# A nanobody against a bacterial stress responsive A/B barrel domain protein

The nanobody covered a mostly helical surface of the target, a bacterial stress responsive A/B barrel domain protein. Acidic side chains lay at one end, basic and hydrophobic ones in the middle, and a proline at the other end.

Target: MVNHIVLLKVRANVRPEVVEGLFGELEALRDKIPGITSFTGGPYSGPEGINKGFTHGFIMRFSDAGARDVYMDHPEHEVVKVRLREVLEAGPESLVAFDFEG

Starting nanobody: QVQLVESGGGLVQPGRSLRLSCAASGYILSDDRNAWYRQAPGKQRELVASISVTGKLEYADSVKGRFTISRDNGKNTVYLQMNSLKPEDTAVYYCNVFFWDYWGQGTQVTVSS

The two are predicted to dock like this:
Amino acid sequence: MVNHIVLLKVRANVRPEVVEGLFGELEALRDKIPGITSFTGGPYSGPEGINKGFTHGFIMRFSDAGARDVYMDHPEHEVVKVRLREVLEAGPESLVAFDFEG
Amino acid sequence: QVQLVESGGGLVQPGRSLRLSCAASGYILSDDRNAWYRQAPGKQRELVASISVTGKLEYADSVKGRFTISRDNGKNTVYLQMNSLKPEDTAVYYCNVFFWDYWGQGTQVTVSS
């Protein structure tokens, strides 16, 4: 199992429904890309406030590293990535990815 | 800040070779799909070659067998080896990264006798 964790700095003027829709598109990739075993995501809701400016996050899980690599290069994933970029704060600091096995 | 700097262009005779380089700073190239595009005068910019996050390669039909894209992660640089150059390869060549859509300033390649 591979866990793919992504944290996002969504611009403050983006309506919650827009991000919900994008996460719905990411989840729907389970029907289009083999080896995605689960998806969950949402807005930051922690009580500590130590989110470092990241407003949203998701976890996508894969059967193995090969499945994760197929996802990374998949055209359907790339379409959703472009739409996701449009709601983020400018620059590469608005997205961090963290992968681990388990 | 992110910078992409192309180099290696020039004037060459048909049949000769050039190697273009795109050095990145402020961004790790291996985290994203990288591409070479070209634009000839009066034409639209067209994809020449790309290398994916996992290292998969794609080429325009017009350059297959002649051009090779590669990436050196240790130097944070993507290359385009251009062999058997033809006059129709004359263009400004641009380096691009897919997700953040950053572009270099371009390097001129002119193939002429």

All structures and outcomes here were computed, with no binding measurements behind them. Numbering runs sequentially along each chain and follows no antibody scheme.

Initially, Ser52 and Thr54 in the binder's CDR2 hydrogen-bonded to target Asp73, and Arg33 in CDR1 formed a salt bridge with target Glu78. In CDR3, Phe98, Phe99 and Trp100 lay along the target from Glu78 to Leu95, while binder Val2 and Tyr27 touched target Pro92. Each candidate carried substitutions in the template, the best binder design up to that point.

## Phe99 to Ile

With the template as the baseline, Phe99 to Ile lowered predicted affinity. Phenylalanine had packed against target Lys81, Arg85 and Leu95, with a backbone hydrogen bond to Arg85. Isoleucine reached Val82 but lost Leu95 and that bond, and binder Trp100 left target Gly91 and Pro92. Branching close to the backbone may have unsettled CDR3.

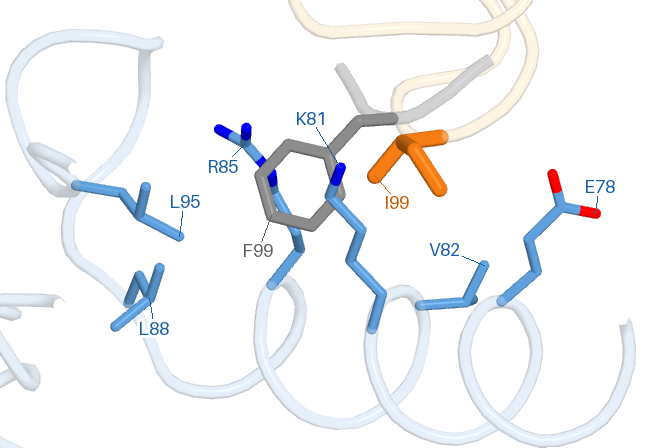
Phe99 to Ile near target Lys81, Val82, Arg85 and Leu95, with the old side chain gray, the new one orange and target residues blue. These views use one predicted model apiece and draw its polar contacts as dashes; some don't hold up in repeat predictions, and the text doesn't count them.

## Phe99 to Val

The Phe99 to Val variant was expected to bind less tightly than the template. Valine touched only target Lys81 and Val82, giving up Arg85 and Leu95. Both β-branched residues thus lost the backbone bond to Arg85, a plausible shared cause.

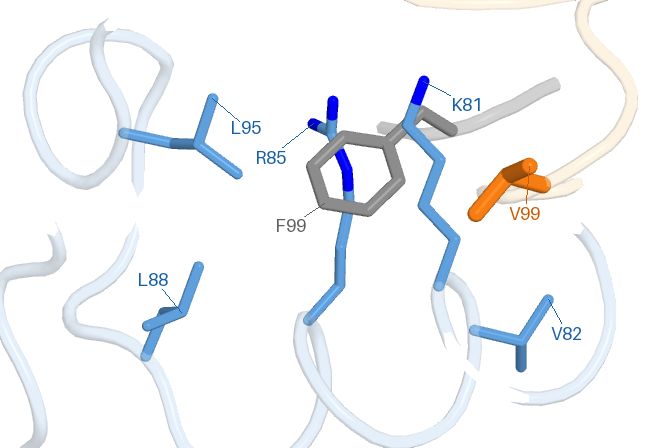
Phe99 to Val beside target Lys81, Val82, Arg85 and Leu95.

## Val53 to Phe

For Val53 to Phe, computed binding was on par with the template's. Valine had only grazed target Asp73, whereas phenylalanine packed against Met72 and bonded to Asp73 through its backbone. The added contacts brought no clear benefit, and Val53 stayed.

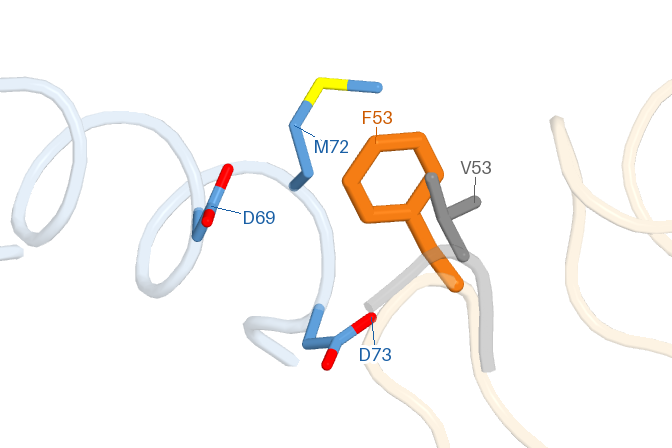
Val53 to Phe beside target Asp69, Met72 and Asp73.

## Gly26 to Met

Given Gly26 to Met, the nanobody was predicted to bind about as before. Methionine rested on target Pro92, which glycine had merely brushed. Binder Ile28 joined it as Tyr27 withdrew, so CDR1 seemed to trade one hydrophobic contact for others. The template was unchanged.

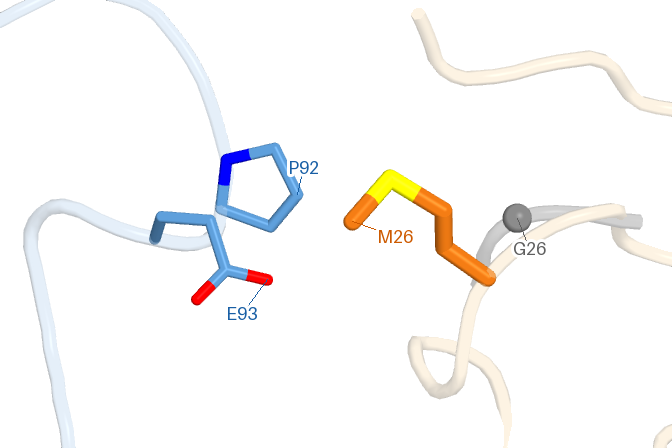
Gly26 to Met near target Pro92 and Glu93.

## Ser52 to Gly

After Ser52 to Gly, modelled affinity was higher. Serine's hydrogen bond to target Asp73 disappeared, but the backbones of binder Val53 and Thr54 now bonded to that aspartate, and Arg33 added a salt bridge to it. Glycine probably gave the loop the room or flexibility to settle around the carboxylate. This candidate became the template.

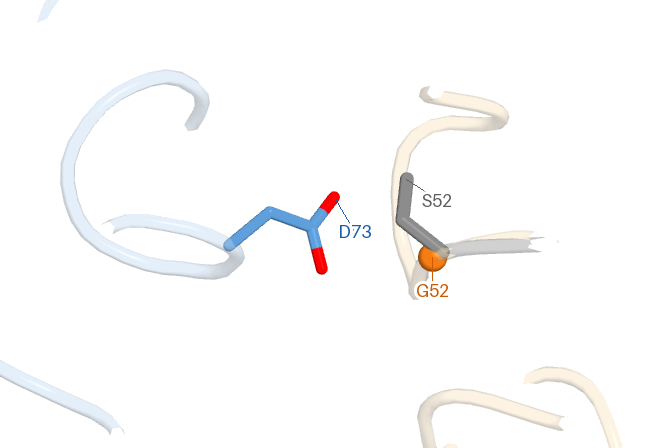
Ser52 to Gly beside target Asp73.

## Arg33 to Lys, Thr54 to Val, Lys56 to Gln and Tyr102 to Leu

Relative to the template, Arg33 to Lys, Thr54 to Val, Lys56 to Gln and Tyr102 to Leu together weakened the predicted association. Lys33 kept the salt bridge to target Glu78 but lost arginine's bonds to Asp73. Val54 packed more widely but lacked threonine's hydroxyl for bonding to Asp73. Gln56 settled against that aspartate, and Leu102 made no lasting contact. Fewer polar bonds to Asp73 may have mattered, though no substitution was isolated.

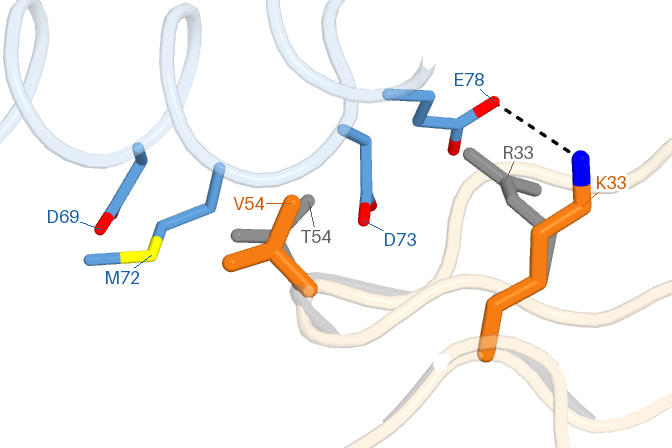
Thr54 to Val and Arg33 to Lys with target Asp69, Met72, Asp73 and Glu78.

## Gly52 to Asp, Val53 to Thr, Lys56 to Pro and Phe99 to Tyr

Against the template's baseline, Gly52 to Asp, Val53 to Thr, Lys56 to Pro and Phe99 to Tyr sharply lowered predicted affinity. No reliable binding arrangement emerged. Asp52 might have repelled target Asp73, and Tyr99 might have brought a hydroxyl into phenylalanine's hydrophobic contact with target Leu88 and Leu95, but the effects could not be separated.

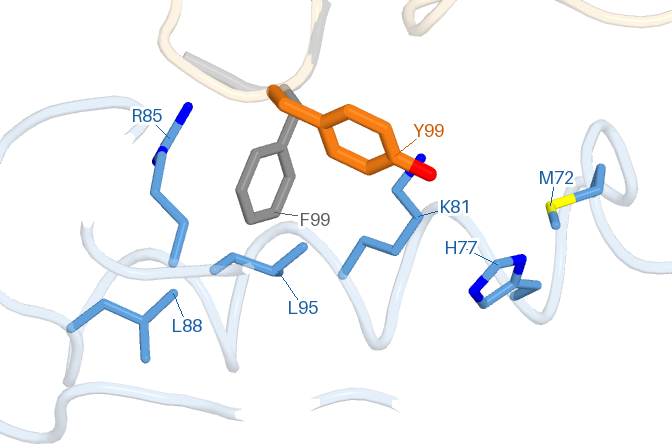
Phe99 to Tyr, laid onto the template's pose, near target Lys81, Arg85, Leu88 and Leu95.

## Val53 to Glu, Phe98 to His, Asp101 to Ser and Tyr102 to Thr

The variant with Val53 to Glu, Phe98 to His, Asp101 to Ser and Tyr102 to Thr was expected to bind far less tightly than the template. Its placement was uncertain. Possible causes included a new negative charge beside target Asp73 and a more polar ring where Phe98 had covered target Glu78 and Val82. Binder Asp101 and Tyr102 had scarcely touched the target.

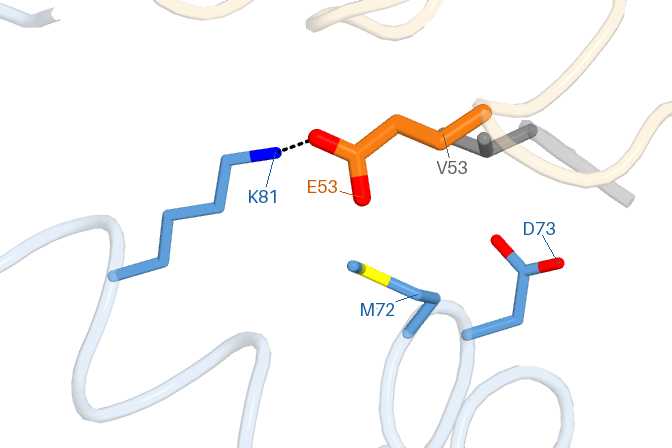
Val53 to Glu near target Met72, Asp73 and Lys81.

## Lys56 to Ser

With Lys56 to Ser, computed binding was stronger than the template's. Lysine had only skimmed target Asp73 and Pro75, while serine packed against Asp73 and bonded to it through both backbone and hydroxyl. Binder Gly55 added another backbone bond, although Arg33 lost its salt bridge to that residue. A short hydrogen-bond donor apparently suited the carboxylate better than a long, mobile positive side chain. Ser56 was carried forward.

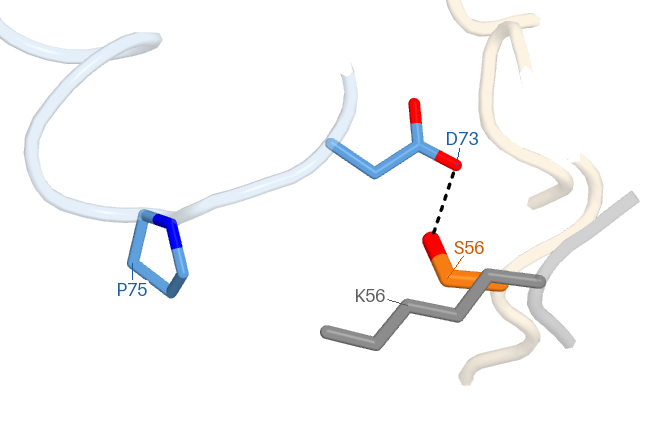
Lys56 to Ser beside target Asp73 and Pro75.

## Val53 to Ile, Thr54 to Ala, Glu58 to Lys and Phe99 to Leu

Given Val53 to Ile, Thr54 to Ala, Glu58 to Lys and Phe99 to Leu, the nanobody was predicted to bind better. Ile53 gained packing against target Met72. Ala54 lost threonine's side-chain hydrogen bonds and its Met72 contact, but kept the backbone bond to Asp73. Leu99 gave up target Leu88 and Leu95 while retaining Lys81 and Arg85, including the backbone bond. Binder position 58 had no stable contact before or after. The contacts did not single out a cause, and all four substitutions entered the template.

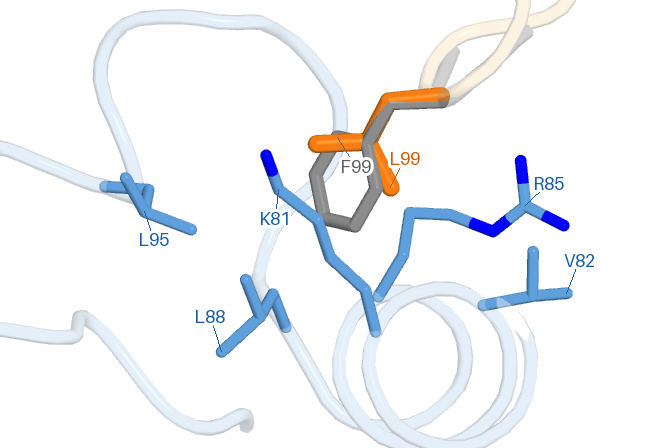
Phe99 to Leu among target Lys81, Val82, Arg85, Leu88 and Leu95.

## Tyr102 to Asn

After Tyr102 to Asn, modelled affinity was much lower. Tyrosine had only brushed target Gly91 and Pro92, and asparagine made no lasting contact, while binder Asp32 gained a salt bridge to target Lys81. These changes did not explain so large a loss. The ring may have helped support the shape of CDR3.

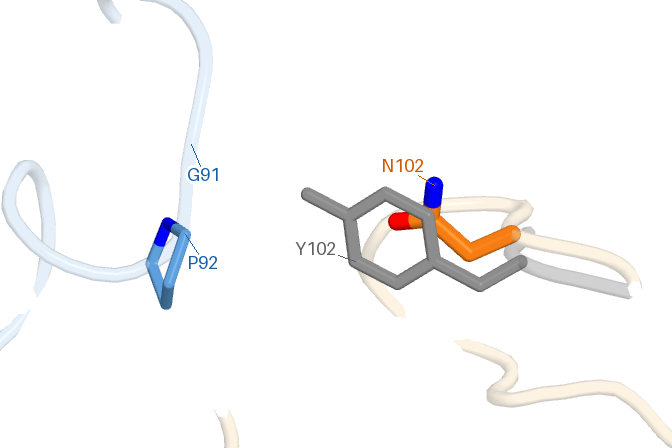
Tyr102 to Asn near target Gly91 and Pro92.

## Tyr27 to Asp, Leu99 to His, Asp101 to Asn and Tyr102 to Asn

Relative to the template, Tyr27 to Asp, Leu99 to His, Asp101 to Asn and Tyr102 to Asn greatly weakened the predicted association. The complex could not be modelled with confidence. Polar residues replaced those that had packed against target Pro92, Lys81 and Arg85. Since Asn102 alone had already been very costly, the other three could not be judged.

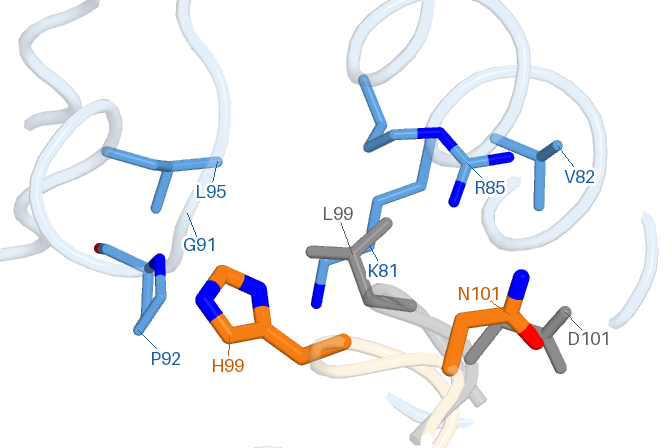
Leu99 to His and Asp101 to Asn, laid onto the template's pose, near target Lys81, Arg85, Pro92 and Leu95.

## Leu99 to Phe

Leu99 to Phe kept predicted affinity at about the template's baseline. The ring recovered target Leu88 and Leu95 and preserved the backbone bond to Arg85. That extra reach therefore seemed dispensable, and leucine was unlikely to have driven the earlier four-substitution gain. Leu99 stayed.

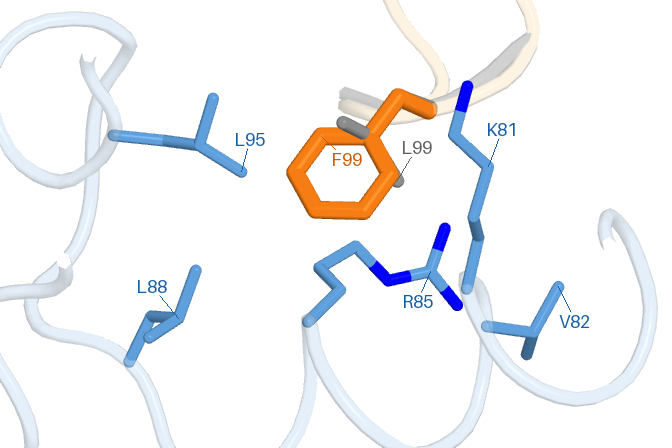
Leu99 to Phe among target Lys81, Val82, Arg85, Leu88 and Leu95.

## Arg33 to Phe

The Arg33 to Phe variant was expected to bind far less tightly than the template. Arginine had formed a salt bridge with target Glu78, and without it no dependable complex emerged. An uncharged ring probably left that carboxylate without a partner.

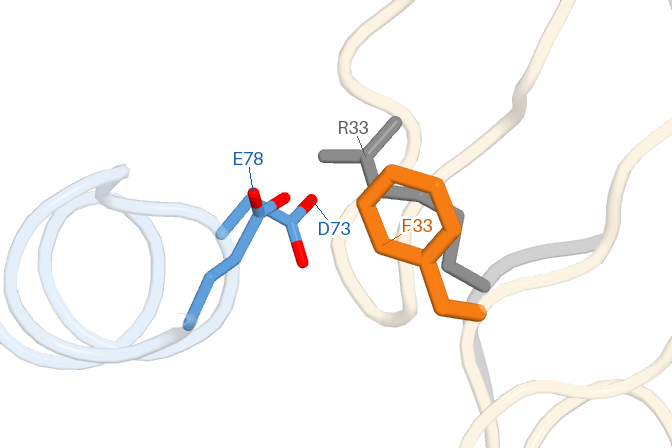
Arg33 to Phe near target Asp73 and Glu78.

## Ile53 to Phe

For Ile53 to Phe, computed binding was weaker than the template's. Both residues packed against target Met72 and made the backbone bond to Asp73. Farther away, binder Trp100 lost target Ala90 and binder Tyr102 gained target Pro92. The local contacts offered no explanation. Phenylalanine had matched valine in an earlier template but fell short of isoleucine in this one.

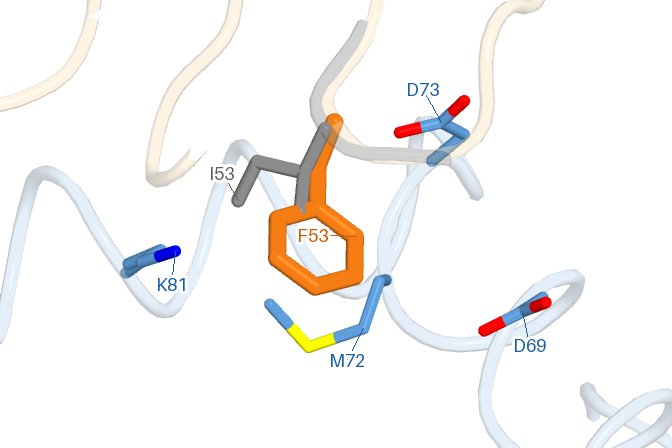
Ile53 to Phe near target Asp69, Met72 and Asp73.

## Gly52 to Ala

Given Gly52 to Ala, the nanobody was predicted to bind much worse. Glycine had hardly touched target Asp73, yet one added methyl group left no trustworthy pose. Serine had been accommodated in the starting loop, so the remodelled CDR2 may have come to depend on glycine's small size or backbone freedom.

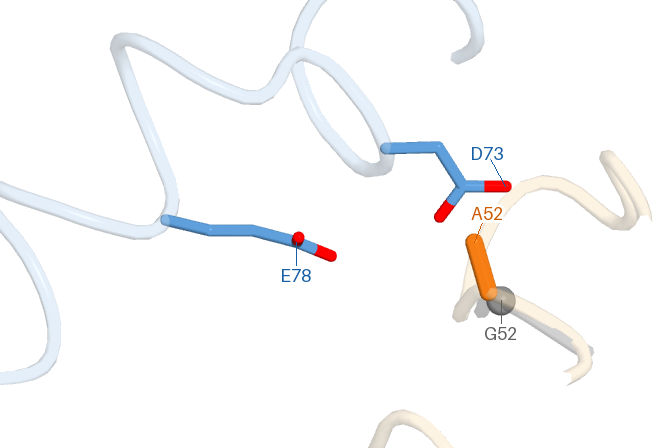
Gly52 to Ala, laid onto the template's pose, near target Asp73 and Glu78.

## Gly55 to Pro

After Gly55 to Pro, modelled affinity was lower. Glycine's backbone had hydrogen-bonded to target Asp73, whereas proline only grazed it. Proline has no amide hydrogen to donate, which likely accounted for the loss.

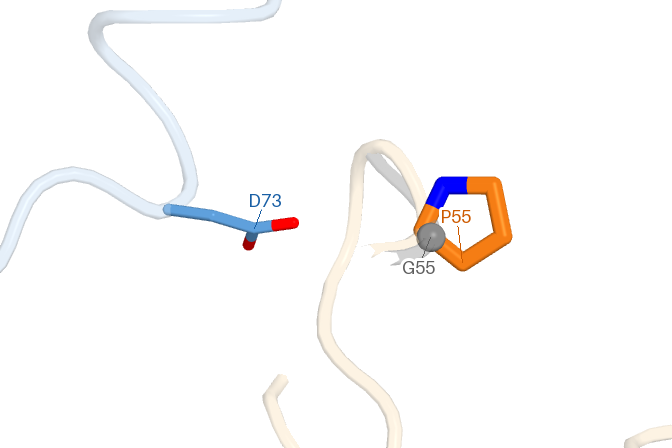
Gly55 to Pro beside target Asp73.

## Ile28 to Asp, Gly52 to Ser, Ser56 to Lys and Leu99 to Phe

Relative to the template, Ile28 to Asp, Gly52 to Ser, Ser56 to Lys and Leu99 to Phe greatly weakened the predicted association. Ser52 regained its hydrogen bond to target Asp73, but the bonds from binder positions 55 and 56 vanished. Position 28 stayed off the target, and Phe99 made the same contacts as leucine. Undoing two favorable CDR2 substitutions was the likeliest cause, although Asp28 was never tested alone.

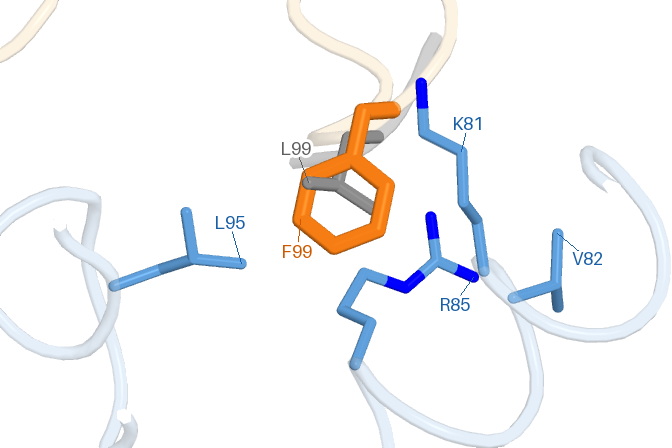
Leu99 to Phe beside target Lys81, Val82, Arg85 and Leu95.

## Gly52 to Glu

With the template as the baseline, Gly52 to Glu sharply lowered predicted affinity. No credible binding arrangement was found. Glutamate would have put bulk and negative charge where glycine lay close to target Asp73. Since neutral alanine had fared similarly, charge repulsion was not needed to explain the result.

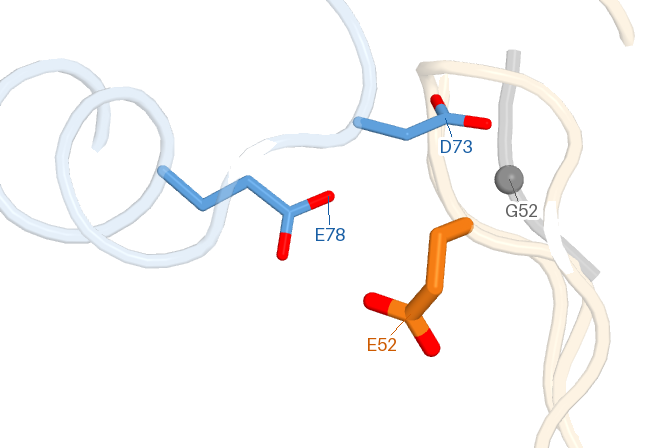
Gly52 to Glu, laid onto the template's pose, near target Asp73 and Glu78.

## The best design and what the target wants

The best design combined Ser52 to Gly, Val53 to Ile, Thr54 to Ala, Lys56 to Ser, Glu58 to Lys and Phe99 to Leu. It was predicted to bind far better than the starting nanobody, with a confidently modelled interface.

Final nanobody: QVQLVESGGGLVQPGRSLRLSCAASGYILSDDRNAWYRQAPGKQRELVASIGIAGSLKYADSVKGRFTISRDNGKNTVYLQMNSLKPEDTAVYYCNVFLWDYWGQGTQVTVSS

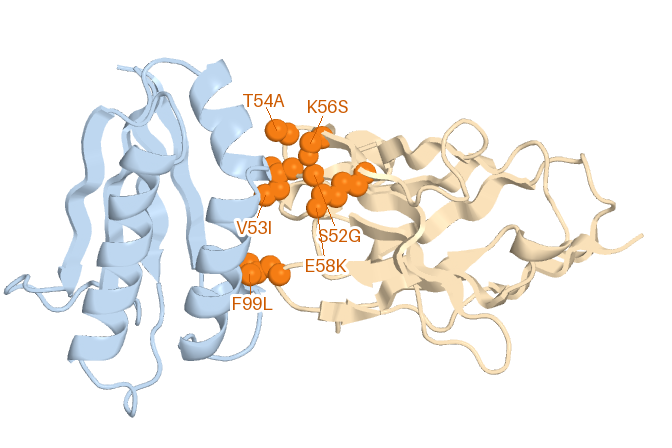
The whole final complex, with the target pale blue, the binder pale orange and the side chains that differ from the start as orange spheres.

The predictions favored a compact CDR2 that wrapped target Asp73 in backbone hydrogen bonds from binder positions 53 to 56. That meant glycine at 52, a free backbone amide at 55 and serine at 56. Ile53 and Ala54 supplied packing against target Met72 and Asp69, though their individual contributions remained uncertain. Binder Arg33 provided the positive partner for target Glu78.

Along the rest of the site, the predictions favored hydrophobic side chains. Binder Phe98 covered target Glu78 and Val82, and either leucine or phenylalanine at 99 lay against target Lys81 and Arg85 while keeping the backbone bond to Arg85. Binder Trp100, which was never varied, stretched from target Arg85 to Pro92, where it met binder Tyr27. Binder Tyr102 appeared worth keeping despite its slight contact.

The binder changes that the predictions disfavored were any side chain at 52, proline at 55, β-branching at 99, asparagine at 102, and phenylalanine in place of Arg33 or Ile53.